# Side-chain replacements in a nanobody against a spider BEN domain-containing protein

The target is a BEN domain-containing protein from the spider Araneus ventricosus, possibly just one domain of it. Its binding site combines helical surfaces with strands and a loop near the start of the chain, mixing hydrophobic, polar and charged side chains.

Target sequence: MELAPGIFIKKDQWLKIASSKTMTVSRLTRNLAVSLWGSETLKGRCVTGTACRRFKKNGIEAKRALTPIKVDAVQNGLRFWLSEHQKKEEQEVLKLASTSTVMKMLSDKIMDLSKQQKNNL

Starting nanobody sequence: QVQLQESGGGLVQAGGSLRLSCAASGSLYRFSSMGWYRQAPGKQRELVAVIFNRSTEYADSVKGRFTISRDNAKNTVYLQMDSLRPEDTAVYYCNAVKFSLDRESYWGQGTQVTVSS

Computed backbone of the complex, before any changes:
């Protein structure tokens, strides 16, 4: 299954996600982020803008922003799941998988990985 | 079930500009990408530009001259073509790729662009 050009997830992996009764927008976003980047790579990234610059200013090696096409893959996966598996209407899909919502959840996942207690999946 | 309608093609002198439009019959959020391809007589169809949610890519031959953009409220993708050259003469096709378990690709009927010297 191609979530974005050159960015794939196995069809059977996706179908397991779609059949999960406890899957949420937040859990799906976090699972996709780990699948697309990996936990160690995510720890070294920032979402955008000012946060990336602050790490550079503090003498910490500059953090790279999340790869835009992989962010697209996360957002596309959420939109597909909401519309095709959760049967949400278009306006609700656009709201629940908005750019600001996706970026917030990705930022929260990156911060949570710094705590290490959340690496037990 | 998705229809793509191109417009804005025509005849233009070298150095001129055109803006192509591609109106989709539905919301753009269902597509992983939208883009423009072109086919000159006797040549294979080639990628011109593609737009994703957060990035764009261009063929080397059009970089700096062409700009792809989209308006989600109008369900429309644009190709601004500046500094046109005779070698840009082709039929330009809109393309959209939908998310699905199997890849689904949609094409417009094409719009002719002719650049005279």
């Amino acid at each position: 299954m191609e979530l974005a050009p050159g960015i794939f997830i196995k069809k059977d992996q996706w179908l397991k996600i779609a059949s999960s009764k406890t899957m949420t927008v937040s859990r799906l976003t976090r699972n996709l982020a780990v699948s697309l980047w990996g936990s160690e790579t995510l720890k070294g990234r920032c979402v955008t803008g000012t946060a990336c610059r602050r790490f550079k200013k503090n003498g910490i090696e500059a953090k790279r922003a999340l790869t835009p096409i992989k962010v697209d893959a996360v957002q596309n996966g959420l939109r597909f799941w909401l519309s095709e598996h959760q049967k949400k209407e278009e306006q609700e899909v656009l709201k629940l998988a908005s750019t600001s919502t996706v970026m917030k959840m990705l930022s929260d996942k990156i911060m949570d990985l710094s705590k290490q207690q959340k690496n037990n999946l | 079930q998705v229809q793509l309608q191109e417009s804005g093609g025509g005849l233009v002198q070298a150095g001129g500009s055109l803006r192509l439009s591609c109106a989709a019959s539905g919301s753009l959020y269902r597509f992983s990408s939208m883009g423009w391809y072109r086919q000159a007589p006797g040549k294979q169809r080639e990628l011109v530009a593609v737009i994703f949610n957060r990035s764009t890519e261009y063929a080397d031959s059009v970089k700096g001259r062409f700009t792809i953009s989209r308006d989600n409220a109008k369900n429309t993708v644009y190709l601004q073509m500046d500094s046109l050259r005779p070698e840009d003469t082709a039929v330009y096709y809109c393309n959209a790729v939908k998310f699905s378990l199997d890849r689904e690709s949609y094409w417009g009927q094409g719009t002719q662009v002719t650049v005279s010297s």

All structures and binding effects here are computed, not measured, and may be mistaken. Numbering runs sequentially along each chain rather than by an antibody scheme. Every replacement is in the 117-residue nanobody, and each mutant is built on and compared with the baseline, the best design so far.

## Asp102Lys

What does reversing a charge in CDR3 do?

Result: The modelled interaction gets weaker. Asp102 forms a salt bridge with the target's Lys11, and lysine would put two positive charges together. Repulsion is plausible, although the mutant has no reliable pose to inspect.

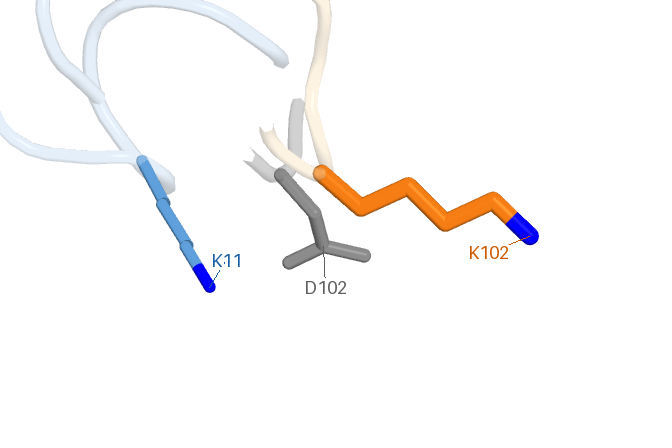
Asp102Lys beside target Lys11, with the old side chain gray, the new one orange and target residues blue. Dashes in these pictures mark polar contacts in a single prediction; the text goes by what most predictions agree on, which may be fewer bonds.

## Tyr29Lys

Can lysine stand in for this CDR1 tyrosine?

Result: Computed binding goes down. Tyr29 rests against target Arg79, Glu90, Val93 and Leu94. A flexible, charged chain probably covers this partly hydrophobic patch poorly, and the model finds no dependable complex.

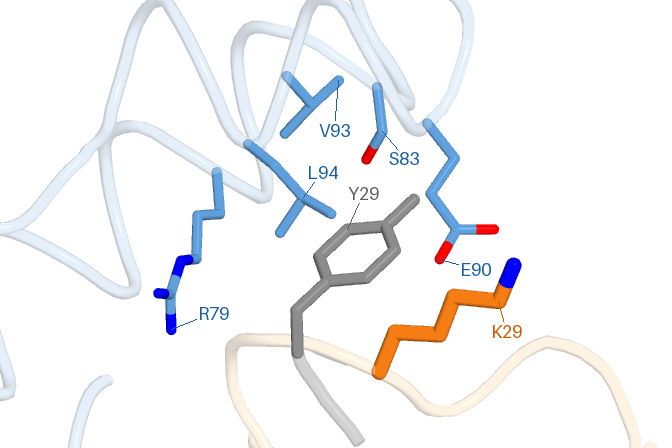
Tyr29Lys laid onto the baseline pose, with target Arg79, Glu90, Val93 and Leu94.

## Ser55Asp

How does an acid fare at this CDR2 position?

Result: It is predicted to be harmful. Ser55 only grazes target Pro68 and Asp72. The mutant's placement is uncertain, but a new negative charge near Asp72 would likely be repelled.

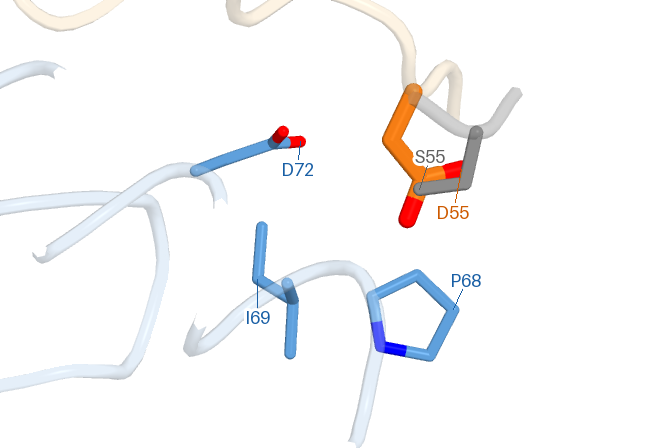
Ser55Asp with target Pro68, Ile69 and Asp72.

## Ser32Ala/Phe52Trp

What follows from removing a CDR1 hydroxyl and enlarging a CDR2 ring?

Result: The mutant is less likely to bind, by the model. In the baseline, Ser32 brushes target Leu3, Pro5 and Asn76, while Phe52 lies against Pro5 and Ile69. No trustworthy pose emerges, so contacts cannot explain the decline or assign it to either replacement.

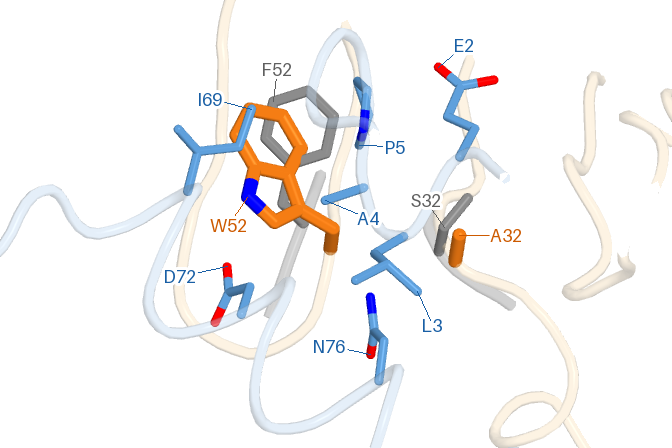
Ser32Ala/Phe52Trp with target Leu3, Pro5, Ile69, Asp72 and Asn76.

## Tyr29His

Does a smaller aromatic ring serve at position 29?

Result: This mutant is expected to be a weaker binder. Histidine is more polar than tyrosine and may cover less of target Val93 and Leu94, though its own contacts remain unresolved.

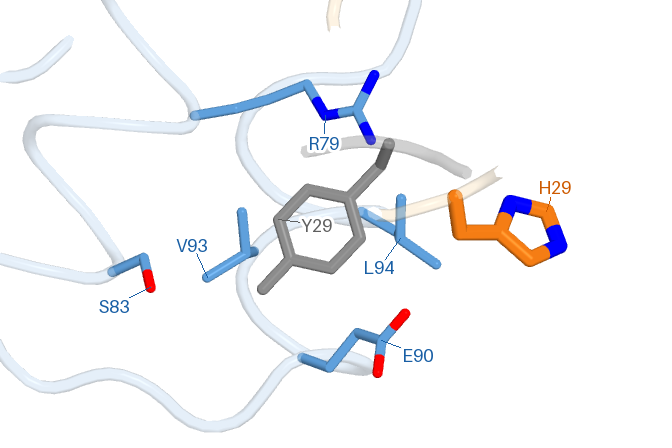
Tyr29His with target Arg79, Glu90, Val93 and Leu94.

## Tyr29Gln

What about a neutral amide in the same place?

Result: Predicted binding falls, with no settled pose. Glutamine can form hydrogen bonds but lacks the flat ring that tyrosine lays against target Arg79, Val93 and Leu94.

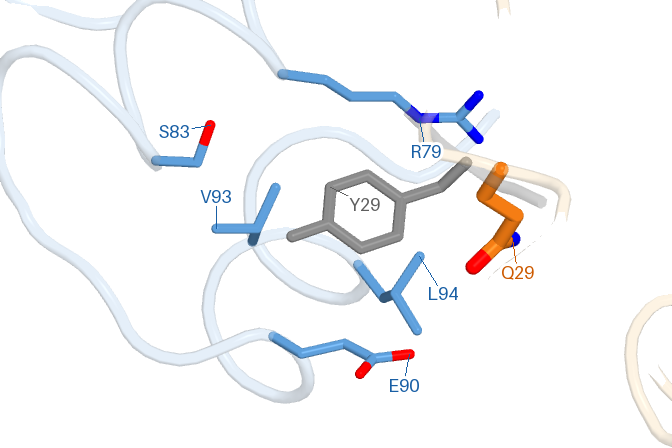
Tyr29Gln laid onto the baseline pose, with target Arg79, Glu90, Val93 and Leu94.

## Tyr29Trp/Ser55Lys

How does a larger CDR1 ring combine with a positive charge in CDR2?

Result: The pair weakens the modelled interaction. Tryptophan might crowd tyrosine's patch around target Val93, while lysine could in principle pair with target Asp72. Without a reliable structure, their effects cannot be separated.

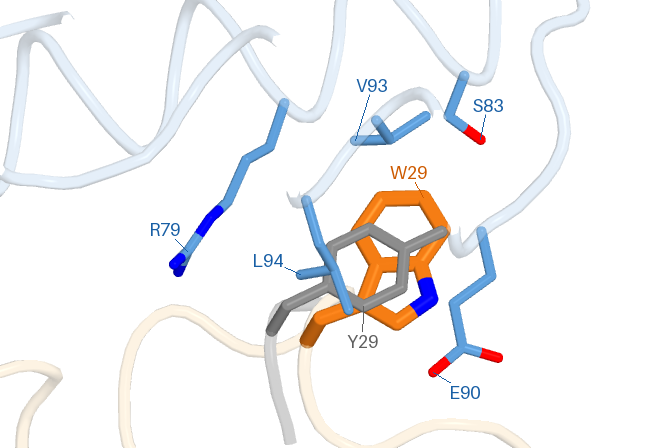
Tyr29Trp with target Arg79, Glu90, Val93 and Leu94.

## Asn53His/Ser55Asn

What happens when two polar CDR2 residues change together?

Result: The model makes binding less likely. Asn53 hydrogen-bonds to target Gln75 and Asn76 and, through the backbone, to Asp72. Histidine may not reproduce that geometry, but the pose is uncertain and Ser55Asn could also contribute.

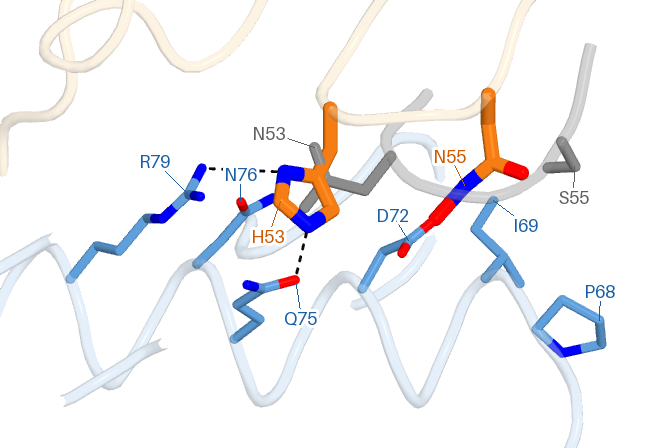
Asn53His/Ser55Asn with target Pro68, Asp72, Gln75 and Asn76.

## Tyr29Met

Is a flexible hydrophobic chain a match for the tyrosine?

Result: Computed binding drops, again without a dependable pose. Methionine should suit target Val93 and Leu94 chemically, so the position seems to need more than hydrophobicity, perhaps tyrosine's particular size and shape.

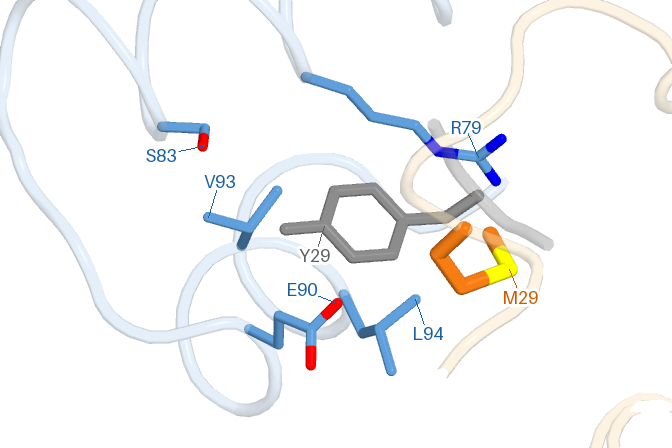
Tyr29Met with target Arg79, Glu90, Val93 and Leu94.

## Ser55Arg/Phe99Leu

What do arginine in CDR2 and leucine in CDR3 do together?

Result: The modelled interaction gets much stronger, and this mutant becomes the baseline. Where serine scarcely reached the target, Arg55 lies against Pro68 and Ile69 and forms a salt bridge with Asp72. Its long chain and positive tip plausibly suit hydrophobic residues beside an acid.

Leu99 keeps phenylalanine's contact with target Asn76 but loses Phe80, while nanobody Leu101 gains target Trp14. Nanobody Asn53 and Arg54 give up backbone hydrogen bonds to Asp72, and Arg54 loses its bond to Gln75. Neither replacement is tested alone, so the credit stays with the pair.

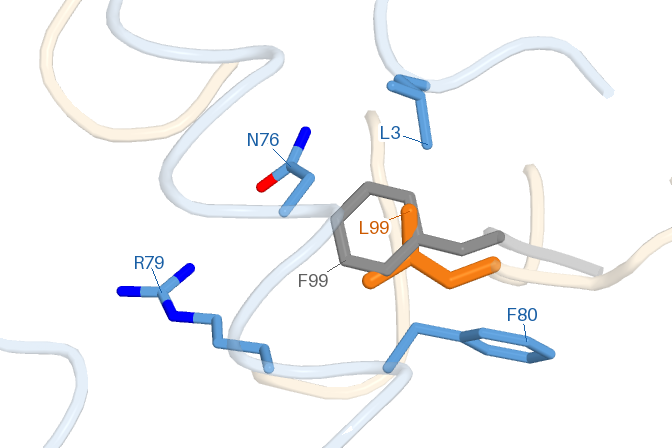
Phe99Leu with target Leu3, Asn76, Arg79 and Phe80.

## Ser27Thr

Does an added methyl group matter at this CDR1 serine?

Result: It is predicted to be harmful. Ser27 hydrogen-bonds to target Glu90, whereas threonine merely rests against it. The branch may turn the hydroxyl away from its partner.

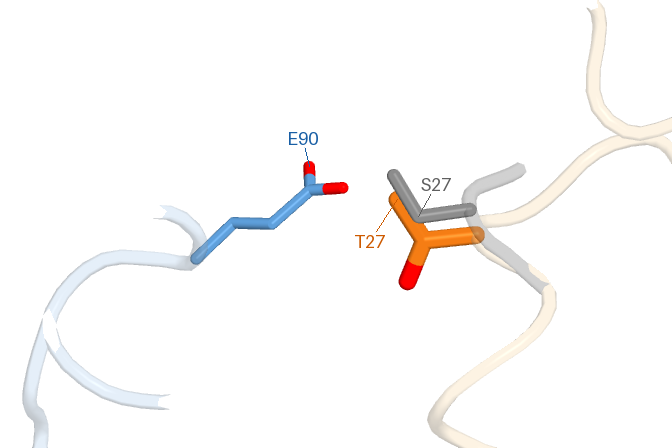
Ser27Thr beside target Glu90.

## Ser32Ala

How does alanine alone fare at position 32?

Result: Computed binding goes up, and the replacement is kept. Serine lightly touches target Leu3 and Asn76; alanine also brushes Glu2, Ala4 and Pro5. Nanobody Ser33 now meets target Pro5, and Leu101 meets Phe80. A small nonpolar side chain may let the loops settle closer.

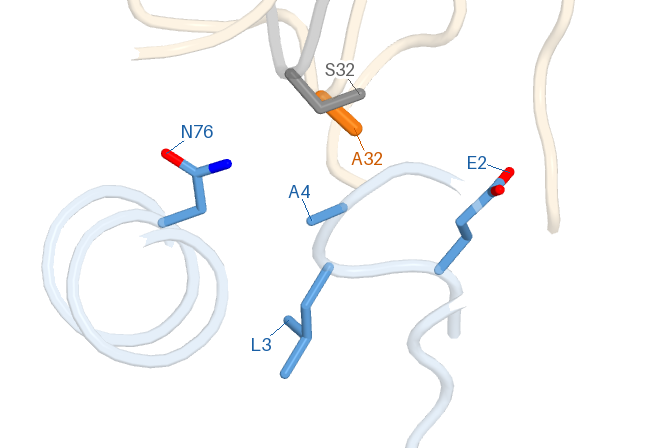
Ser32Ala with target Glu2, Leu3, Ala4 and Asn76.

## Phe52Trp

What does tryptophan at position 52 do on this baseline?

Result: The mutant is expected to be a stronger binder and becomes the new baseline. Phenylalanine contacts target Ala4, Pro5 and Ile69. Tryptophan loses Ala4 but reaches Asp72 and hydrogen-bonds to it, presumably through its ring NH. Nanobody Ala32 also settles against target Leu3, and Val97 against Glu2.

Ser32Ala and Phe52Trp together lowered predicted binding in the starting design, so their value appears to depend on the Ser55Arg/Phe99Leu background.

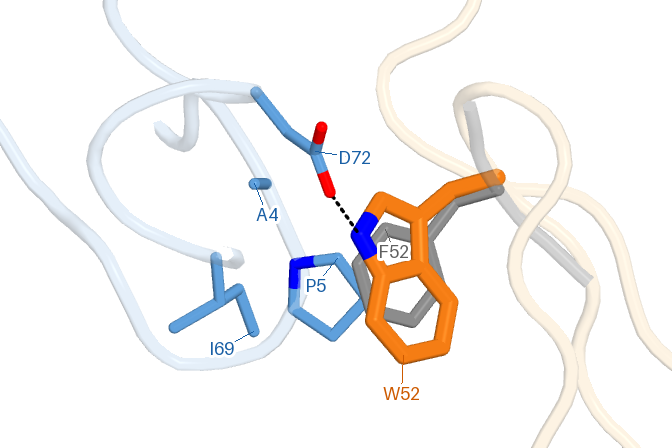
Phe52Trp with target Ala4, Pro5, Ile69 and Asp72.

## Trp52Asp/Val97Thr

What if an acid in CDR2 accompanies a hydroxyl in CDR3?

Result: Computed binding falls steeply. Asp52 loses tryptophan's packing and hydrogen bond and puts a negative charge near target Asp72. Thr97 loses valine's steady contact with target Glu2. Nanobody Arg55 shifts from Pro68 toward Ile69, and a new bond from Asn53 to target Arg79 does not compensate. Repulsion and lost packing are likely causes, but neither replacement is isolated.

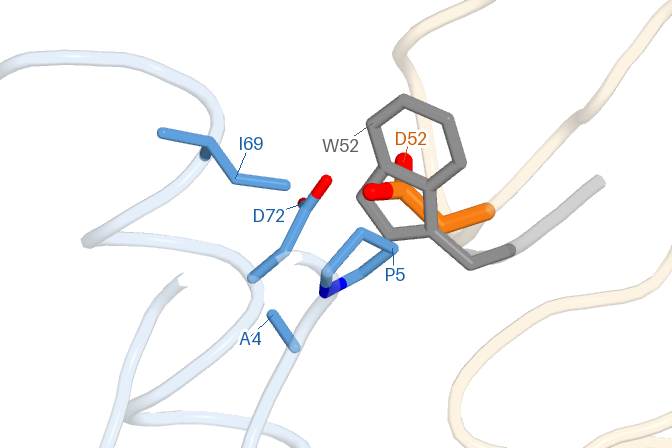
Trp52Asp with target Ala4, Pro5, Ile69 and Asp72.

## Ser100Ala

What does removing this CDR3 hydroxyl do?

Result: The replacement is predicted to be harmless but brings no gain, so the baseline stands. Both side chains only skim target Met1 and Phe80, suggesting the hydroxyl contributes little.

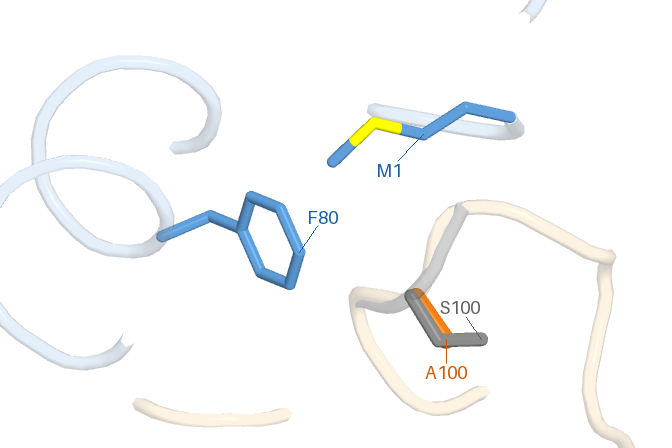
Ser100Ala with target Met1 and Phe80.

## Phe31Leu

How does leucine compare with this CDR1 phenylalanine?

Result: Computed binding is about the same, and the baseline keeps Phe31. Either residue just grazes target Asn76. Nanobody Ala32 loses its packing against target Leu3 at no evident cost.

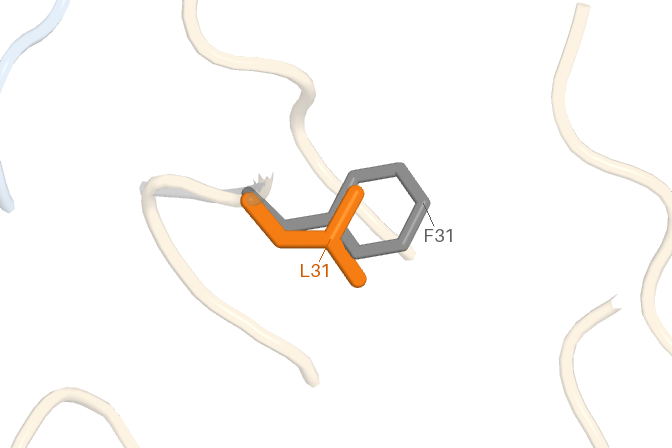
Phe31Leu, with no target residue close enough to be drawn.

## Ser100Trp

What does a large ring do at position 100?

Result: The mutant is far less likely to bind, by the model, and has no credible pose. Serine and alanine both fit beside target Met1 and Phe80, so tryptophan probably exceeds the available room or distorts CDR3.

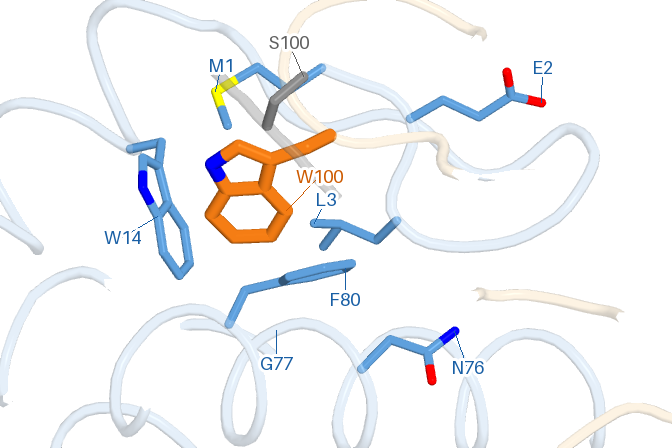
Ser100Trp with target Met1, Leu3, Trp14, Asn76 and Phe80.

## Phe31Met/Ala32Glu

How do methionine and glutamate fare side by side in CDR1?

Result: The modelled interaction weakens. Met31 makes no steady target contact. Glu32 trades alanine's contact with target Leu3 for Glu2, Ala4 and Pro5, bringing two acids together. Nanobody Ser33 loses target Pro5, and Val97 loses Glu2. Charge repulsion is a reasonable suspect, though methionine's share is unknown.

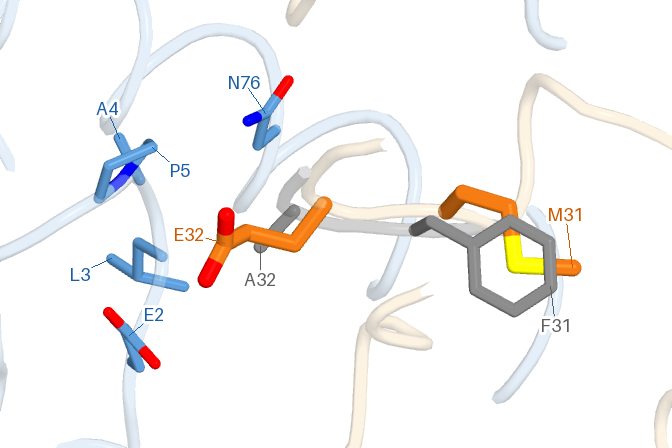
Phe31Met/Ala32Glu with target Glu2, Leu3, Ala4, Pro5 and Asn76.

## Phe31Leu/Val97Glu

What happens when leucine in CDR1 is paired with glutamate in CDR3?

Result: This mutant is expected to be a much weaker binder. Leu31 has no stable target contact, and Glu97 places a like charge beside target Glu2, where valine had packed. Nanobody Asn53 swaps its bond to target Gln75 for one to Arg79, and Leu101 loses Phe80. Since Phe31Leu alone is neutral, Val97Glu is the likely cause.

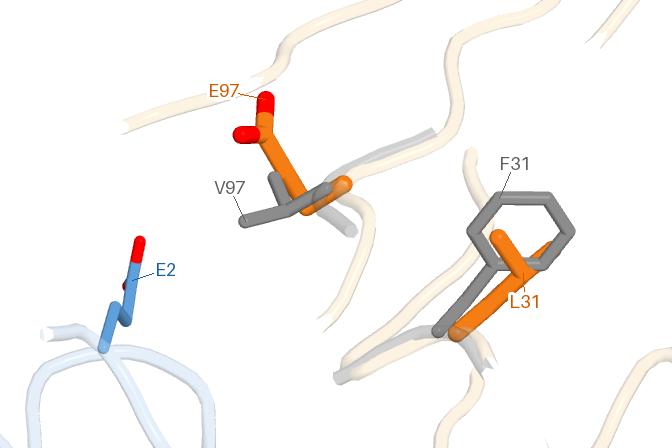
Phe31Leu/Val97Glu with target Glu2.

## What this target wants from a binder

The best design carries Ser32Ala/Phe52Trp/Ser55Arg/Phe99Leu. Its interface is modelled with confidence, and it is predicted to bind much more strongly than the starting nanobody.

Final sequence: QVQLQESGGGLVQAGGSLRLSCAASGSLYRFASMGWYRQAPGKQRELVAVIWNRRTEYADSVKGRFTISRDNAKNTVYLQMDSLRPEDTAVYYCNAVKLSLDRESYWGQGTQVTVSS

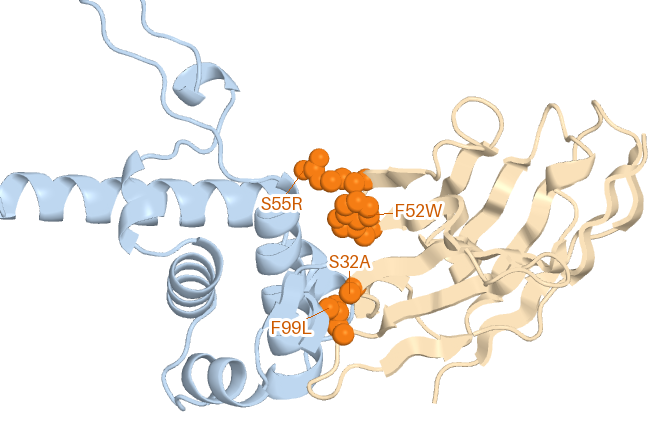
The final complex, with the target pale blue, the nanobody pale orange and the side chains that differ from the start as orange spheres.

In CDR1, the predictions favor tyrosine at position 29, against target Glu90, Val93 and Leu94, and serine at 27 to hydrogen-bond with Glu90. Position 32 suits a small nonpolar residue beside target Leu3, while 31 tolerates leucine. Nanobody Arg30 forms a salt bridge with target Glu84 in the final model, but is never varied.

In CDR2, they favor surrounding target Asp72 with complementary groups. Trp52 supplies a hydrogen bond and Arg55 a positive charge, and between them they cover target Pro5, Pro68 and Ile69. Nanobody Asn53 bonds to target Gln75 and Asn76.

In CDR3, the favored design sets Leu99 and Leu101 against the hydrophobic patch of target Leu3, Trp14 and Phe80, with Val97 beside target Glu2. Nanobody Asp102 and Arg103 pair with target Lys11 and Glu2, respectively.

The predictions argue against acids near target Glu2 or Asp72, a positive charge facing Lys11, and bulk at nanobody position 100. They also favor judging each replacement in context, since the same pair can lower computed binding on one baseline and raise it on another.